Scientist: How does the starting nanobody sit on its target, a thioredoxin-like fold domain-containing protein from Geomicrobium?

Target: MIAELSEQQFNEYERGYVLVVSPFCYTCQIAERFVYEASKVCGIEGSVYKINLQLTKHVAEKEQIMSVPTLLYKDGEHRERLVTMKSVLNVVHWMSAREEEH

Starting design: DVQLQASGGGSVQAGGSLRLSCVASQNIDDFVEMGWYRQVPGSQRERVALIKGSRIKYAGSVEGRFTISRDNAKNSIYLQMNNLKPEDSAVYYCRARKIKTYWGQGTQVTVSS

Predicted complex (target, then binder):
């Protein structure tokens, strides 16, 4: 289970992953499972959160989130995102590259 | 609120060693990552060493000379700095993070040739 951030907590969250989801989004439920399992494989469960787009509209606008689900990587002002999450392995490879690079 | 207290800085000649300590006001198991940064006047802080889970990373300029470690019983992390060079002179800061980022006050390291 991935913990949810408030808008204030998102703004304070300096480095790590945020899965952007919406209520009643089937593909978001699938993505959450992939991201959760990938975080366990990578050993970074503590660096993964989610936000509910309906409750964080200023974040969606500021971050220019165009679709859900979106997996966002933050490092200060630096941003990278993954919008196509096809499998746990797909997410593992993406997360591992961020962890090695940053 | 989290307090980080860095200490162990000082003046040494090139080739010398220093050990920095950073004591946290809470259990360091609560943090996702901890590390050491340094800053010279007029420059941005640069990451020197990082512990994130089982991962440890060093800046290329210090790899092989510096060692980061932690002692959970003492709520502390350390930076052992060997074979110090004049270019290592800086204020060294410890950093800890979960959601929020916390910084120590810094400790001065001065290496003379």
């Amino acid at each position: 289970m991935i913990a949810e951030l408030s808008e204030q907590q998102f703004n304070e969250y300096e480095r790590g992953y945020v899965l952007v989801v919406s209520p009643f989004c089937y593909t978001c439920q699938i993505a959450e499972r992939f991201v959760y399992e990938a975080s366990k494989v990578c050993g970074i469960e503590g660096s993964v959160y989610k936000i509910n787009l309906q409750l964080t509209k200023h974040v969606a606008e500021k971050e220019q989130i165009m679709s859900v689900p979106t997996l966002l990587y933050k490092d200060g002002e630096h941003r990278e995102r993954l919008v196509t999450m096809k499998s746990v392995l797909n997410v593992v490879h993406w997360m591992s590259a961020r962890e090695e690079e940053h | 609120d989290v307090q980080l207290q860095a200490s162990g800085g000082g003046s040494v000649q090139a080739g010398g060693s220093l050990r920095l300590s950073c004591v946290a006001s809470q259990n360091i198991d609560d943090f996702v990552e901890m590390g050491w940064y340094r800053q010279v006047p007029g420059s941005q802080r640069e990451r020197v060493a990082l512990i994130k889970g089982s991962r440890i990373k060093y800046a290329g300029s210090v790899e092989g000379r510096f060692t980061i470690s932690r002692d959970n019983a003492k709520n502390s992390i350390y930076l052992q700095m060997n074979n110090l060079k004049p270019e290592d002179s800086a204020v060294y800061y410890c950093r800890a993070r979960k959601i929020k980022t916390y910084w120590g006050q810094g400790t001065q390291v001065t290496v003379s040739s």

Colleague: Every structure and outcome here is computed, not measured. Numbering runs sequentially along each chain, without an antibody scheme. In the binder's CDR3 loop, I99 nestles among target L5, Q9, E12, Y13 and Y49, while its neighbours reach target E14 and R15. CDR2 meets target C42 and the tail from E99 onward, and CDR1 touches target G46 and R15.

Scientist: What do R95→Y and K98→R do in CDR3?

Colleague: R95 forms a salt bridge with target E14, near the like charge of R15; K98 grazes target Y13 and Y49. Predicted binding is essentially unchanged, so the starting design stays. Y95 finds no lasting partner and R98 remains peripheral. Losing an attraction and a repulsion together may cancel out.

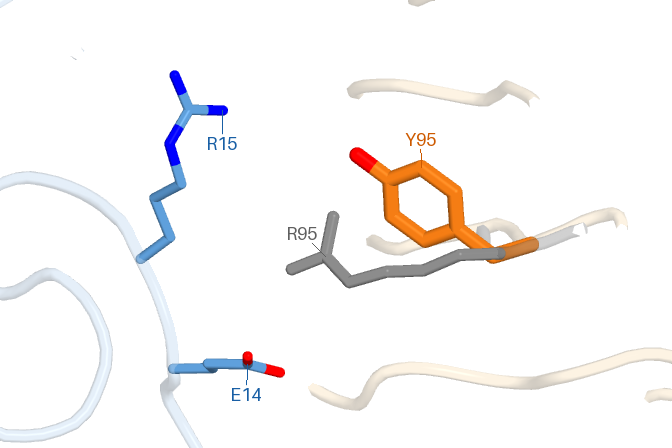
R95→Y beside target E14 and R15, with the old side chain gray, the new one orange and target residues blue. In every panel, a dashed line is a polar contact in that particular model; some don't hold up in repeat predictions, and the text doesn't count them.

Scientist: And R55→N with T101→D?

Colleague: R55, in CDR2, hydrogen-bonds to the backbone of target C42, and T101, in CDR3, to target E14. The variant is predicted to bind far worse, with no reliable placement. Aspartate might repel E14, but either change could be responsible.

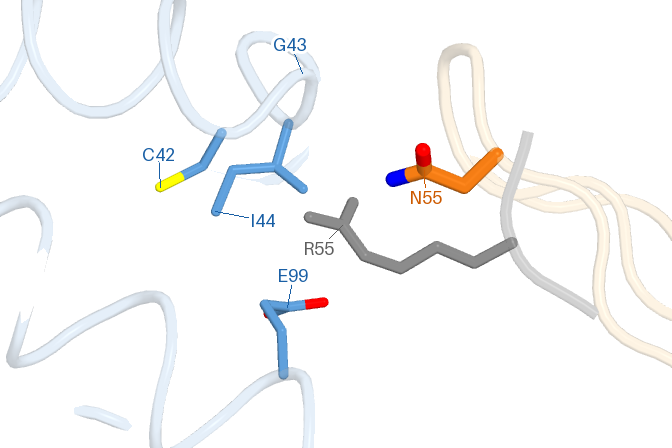
R55→N near target C42, G43, I44 and E99.

Scientist: What about V32→I and I99→Q?

Colleague: V32, in CDR1, rests against target G46, and I99 fills the patch around target Y13 and Y49. Predicted binding is greatly reduced, and the pose is uncertain. Polar glutamine plausibly suits those aromatic rings poorly, though its effect isn't isolated.

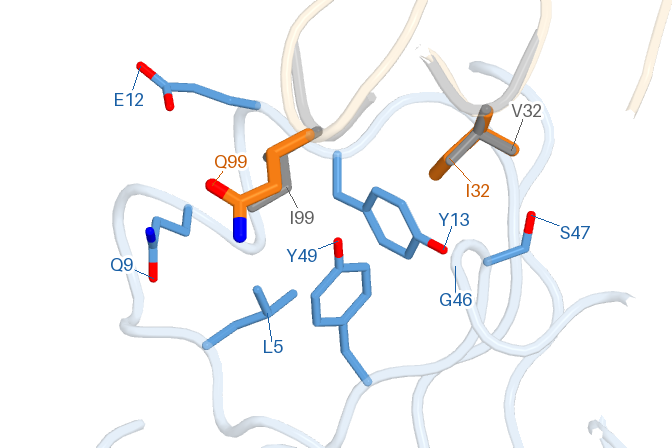
V32→I and I99→Q laid onto the earlier pose, near target G46, Y13 and Y49.

Scientist: And R55→Y alone?

Colleague: This replaces the arginine bonded to target C42. It is predicted to destabilize the complex severely, leaving no trustworthy arrangement. Arginine's flexible reach and hydrogen-bond donors may be needed to engage that backbone.

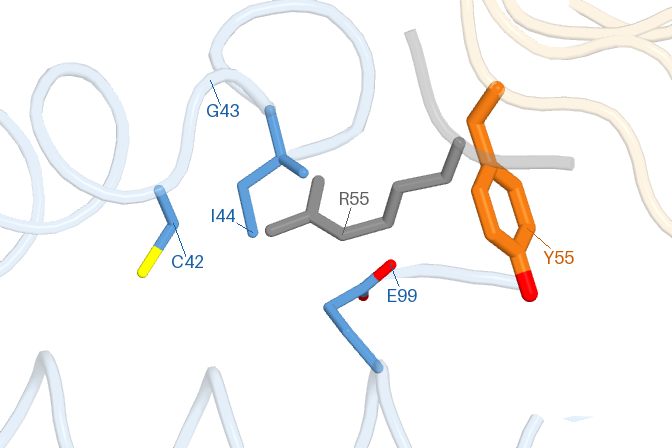
R55→Y beside target C42, G43 and I44.

Scientist: How do K52→R and K100→R fare?

Colleague: K52, in CDR2, pairs with the charge of target E99; K100, in CDR3, leans on target E12. Predicted binding is improved, making this the best design so far. R52 keeps the salt bridge, lies against target R15 and E99, and hydrogen-bonds to S47, while R100 only brushes E12. The broader contact probably outweighs repulsion from R15, although the two changes share the result.

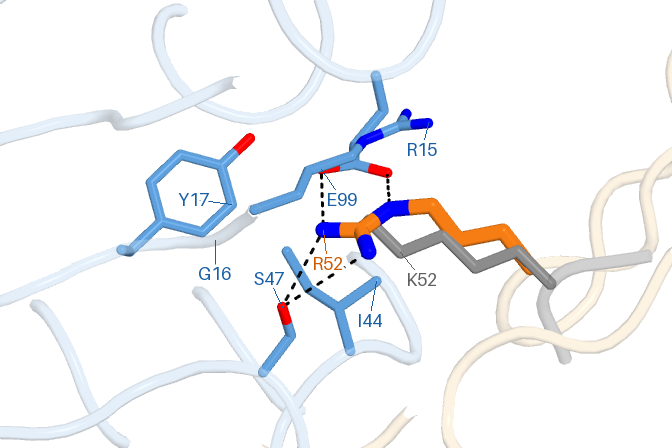
K52→R among target R15, S47 and E99.

Scientist: Building on that, what of I99→R and T101→K?

Colleague: I99 contacts target L5, E12, Y13 and Y49, and T101 bonds to target E14. The pair is predicted to bind much worse. No dependable pose emerges; despite the nearby glutamates, long charged side chains may fit these close contacts badly.

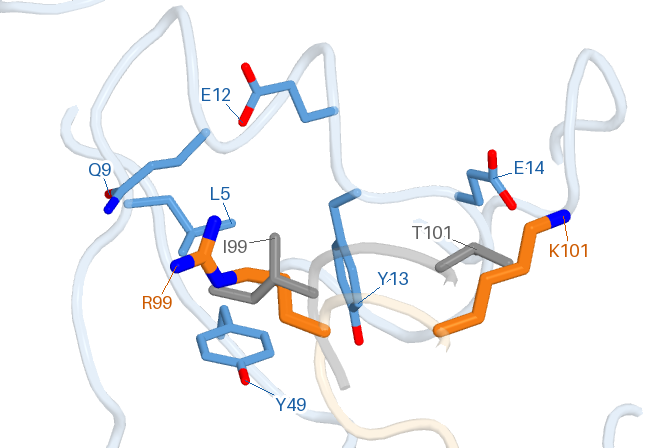
I99→R and T101→K near target Y13, E14 and Y49.

Scientist: And K57→L with R97→K?

Colleague: K57, in CDR2, bonds to the target backbone at E99, E100 and H102. R97, in CDR3, lies along target E14 and R15, forming a salt bridge with E14. Predicted binding is sharply reduced, with the placement unresolved. Leucine's side chain cannot donate hydrogen bonds, which offers one possible reason.

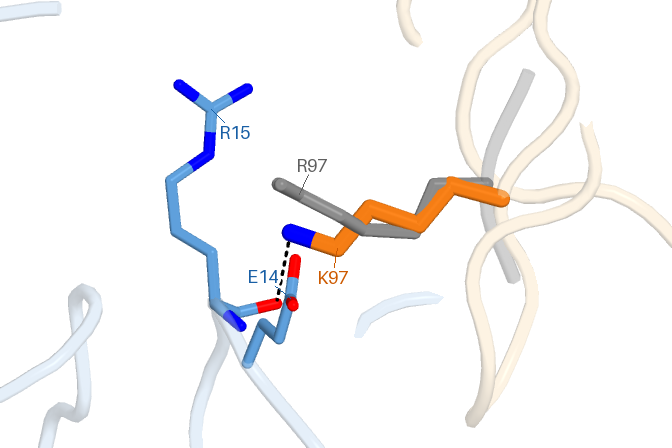
R97→K beside target E14 and R15.

Scientist: What happens with R52→H and T101→S?

Colleague: R52 touches target R15, S47 and E99, and T101 bonds to target E14. Predicted binding is about the same, so neither is kept. H52 sits against target I44 and S47 and bonds to S47 and E99, while S101 adds a backbone hydrogen bond to E14. These may offset the lost bridge to E99.

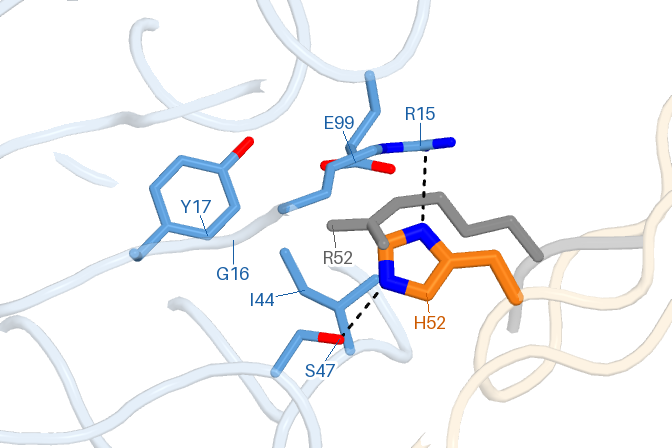
R52→H among target R15, I44, S47 and E99.

Scientist: And G53→K with I99→L?

Colleague: G53, in CDR2, hardly reaches target G43, while I99 occupies its aromatic patch. This variant is predicted to bind worse. K53 finds no steady partner, L99 trades target E12 for Q9, and binder E33 loses its salt bridge to target R15. The contacts don't single out a cause.

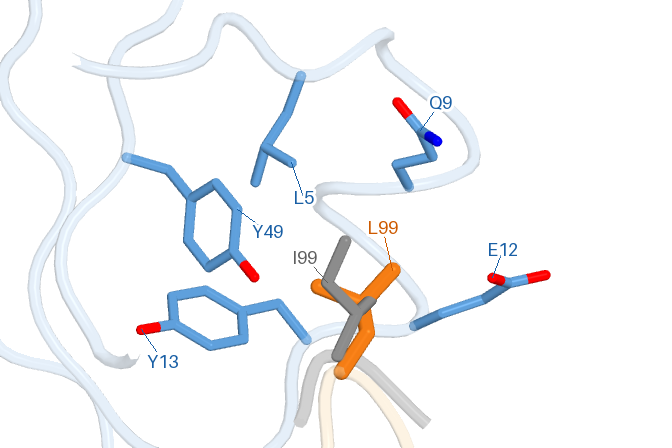
I99→L among target L5, Q9, E12, Y13 and Y49.

Scientist: What does K57→S do by itself?

Colleague: K57 holds the backbone of the target's tail. The change is predicted to destabilize the complex greatly, and no convincing pose remains. Serine can hydrogen-bond, but is probably too short to span the gap.

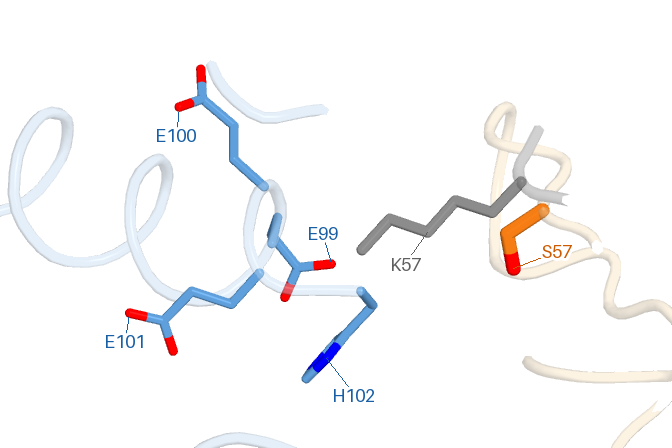
K57→S beside target E99, E100, E101 and H102.

Scientist: And G53→H?

Colleague: That glycine, lacking a side chain, just skims target G43. The variant is predicted to bind far better and becomes the best design so far. H53 settles against target I44 and G46 and hydrogen-bonds to S47. Elsewhere, binder R95 regains its bridge to target E14, while binder E33 loses its bridge to R15. A ring with polar nitrogens seems to fill unused space along this loop.

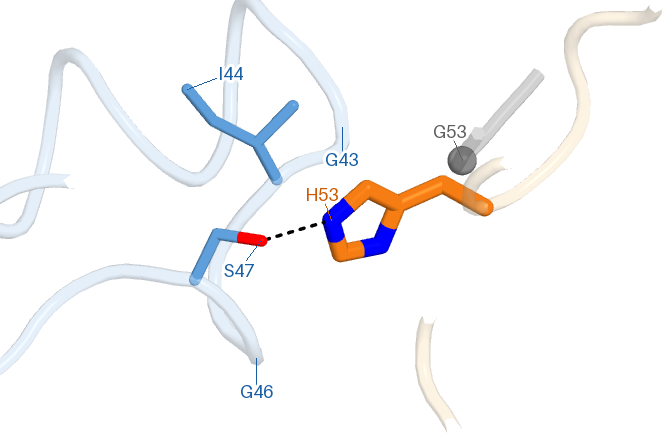
G53→H near target G43, I44, G46 and S47.

Scientist: With H53 in place, what about R97→D?

Colleague: R97 lies against target R15 and bonds to its backbone, despite their like charges. Predicted binding hardly moves, so R97 stays. D97 makes no lasting contact, but binder E33 pairs with R15 again, perhaps compensating.

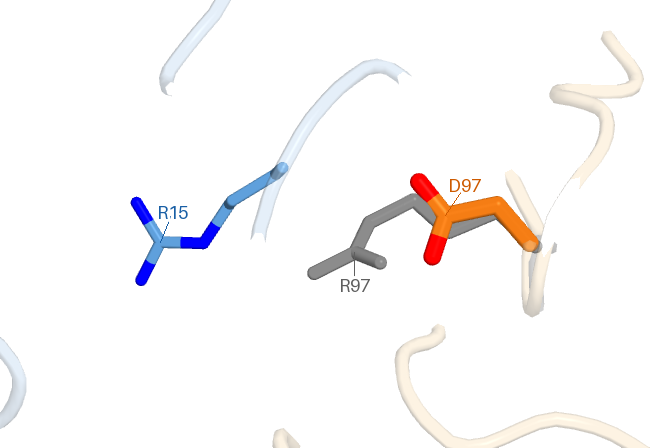
R97→D beside target R15.

Scientist: And V32→Y with R100→K?

Colleague: V32 touches target G46, and R100 touches target E12. Predicted binding is heavily reduced. Yet both contacts survive, and Y32 also reaches target S47, so the contacts don't explain the drop.

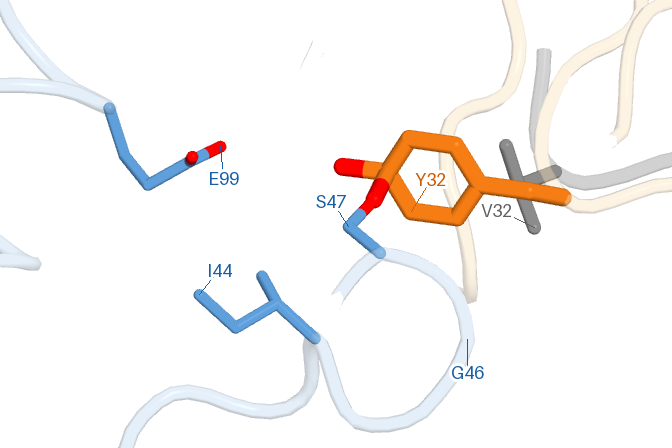
V32→Y near target I44, G46, S47 and E99.

Scientist: How about E33→P and R52→N?

Colleague: E33, in CDR1, now only grazes target R15; R52 rests on R15 and bonds to the backbone of target H102. Together they are predicted to bind far worse, without a credible pose. Proline may distort the backbone, or asparagine may offer too little surface.

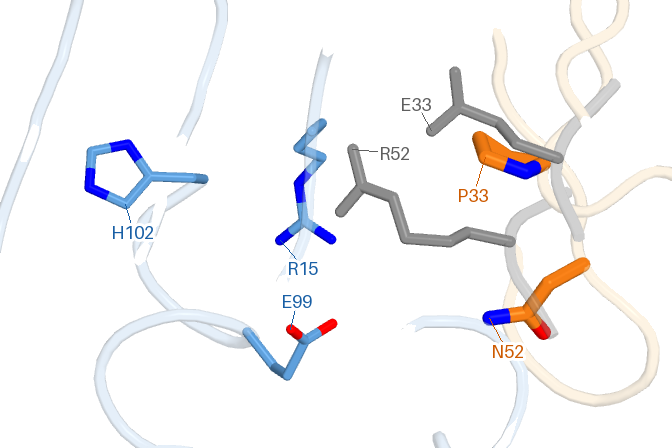
E33→P and R52→N laid onto the earlier pose, near target R15, E99 and H102.

Scientist: What of R52→K alone?

Colleague: Again the arginine starts out touching target R15 and H102. Predicted binding is greatly reduced. K52 forms a salt bridge with target E99 but loses the packing and backbone bond, while staying near R15's charge. Positive charge alone seems insufficient; arginine's broad, flat end probably matters.

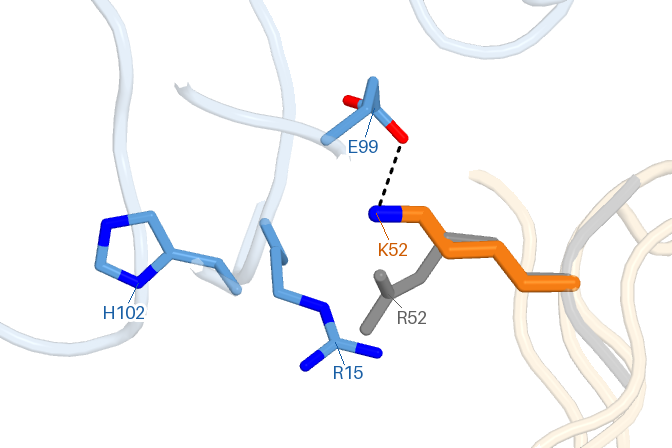
R52→K among target R15, E99 and H102.

Scientist: And R52→Y with T101→S?

Colleague: R52 has those same contacts, and T101 bonds to target E14. The pair is predicted to stabilize the complex, and both are kept. Y52 hydrogen-bonds to target R15 and E99 and lies against E99 and H102; S101 adds a backbone bond to E14. Tyrosine plausibly supplies a flat surface without repelling R15, but neither change appears alone.

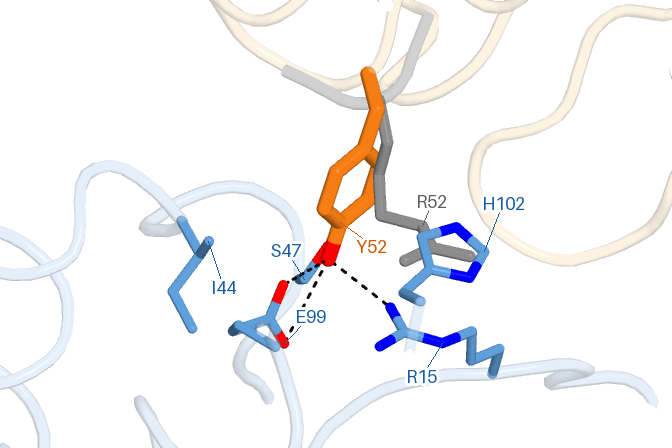
R52→Y among target R15, S47, E99 and H102.

Scientist: Which design comes out best overall?

Colleague: The one carrying K52→Y, G53→H, K100→R and T101→S. It is predicted to bind far better than the start, with a confidently modelled interface.

Final design: DVQLQASGGGSVQAGGSLRLSCVASQNIDDFVEMGWYRQVPGSQRERVALIYHSRIKYAGSVEGRFTISRDNAKNSIYLQMNNLKPEDSAVYYCRARKIRSYWGQGTQVTVSS

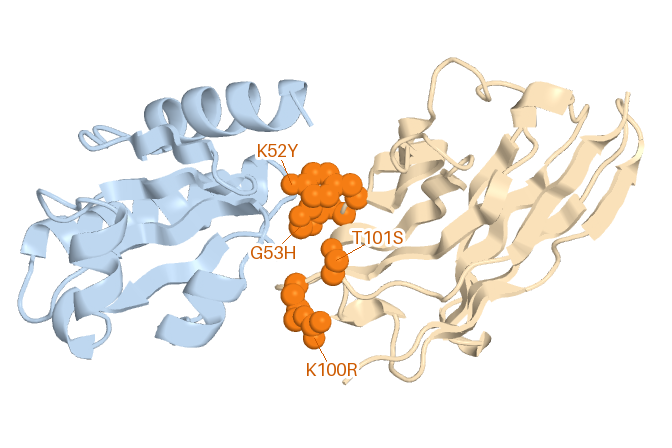
The final complex, with the target pale blue, the binder pale orange and side chains that differ from the start as orange spheres.

Scientist: So what does this target want from a binder?

Colleague: The predictions favor flat, hydrogen-bonding side chains in CDR2: tyrosine at 52, between target R15, E99 and H102, and histidine at 53, against the target loop from I44 to S47. They also favor long donors, R55 and K57, reaching the target backbone at C42 and H102. In CDR3, they favor isoleucine at 99 on target Y13 and Y49, and a small hydroxyl side chain at 101 for target E14, though that evidence comes from paired changes. Binder positions 95 and 97 appear more tolerant.

They argue against lysine at 52, tyrosine at 55 and serine at 57, and more tentatively against polar residues at 99, charges at 101 and extra bulk at 32. Although the site is rich in glutamate, shape and hydrogen-bond reach seem to count for more than added positive charge.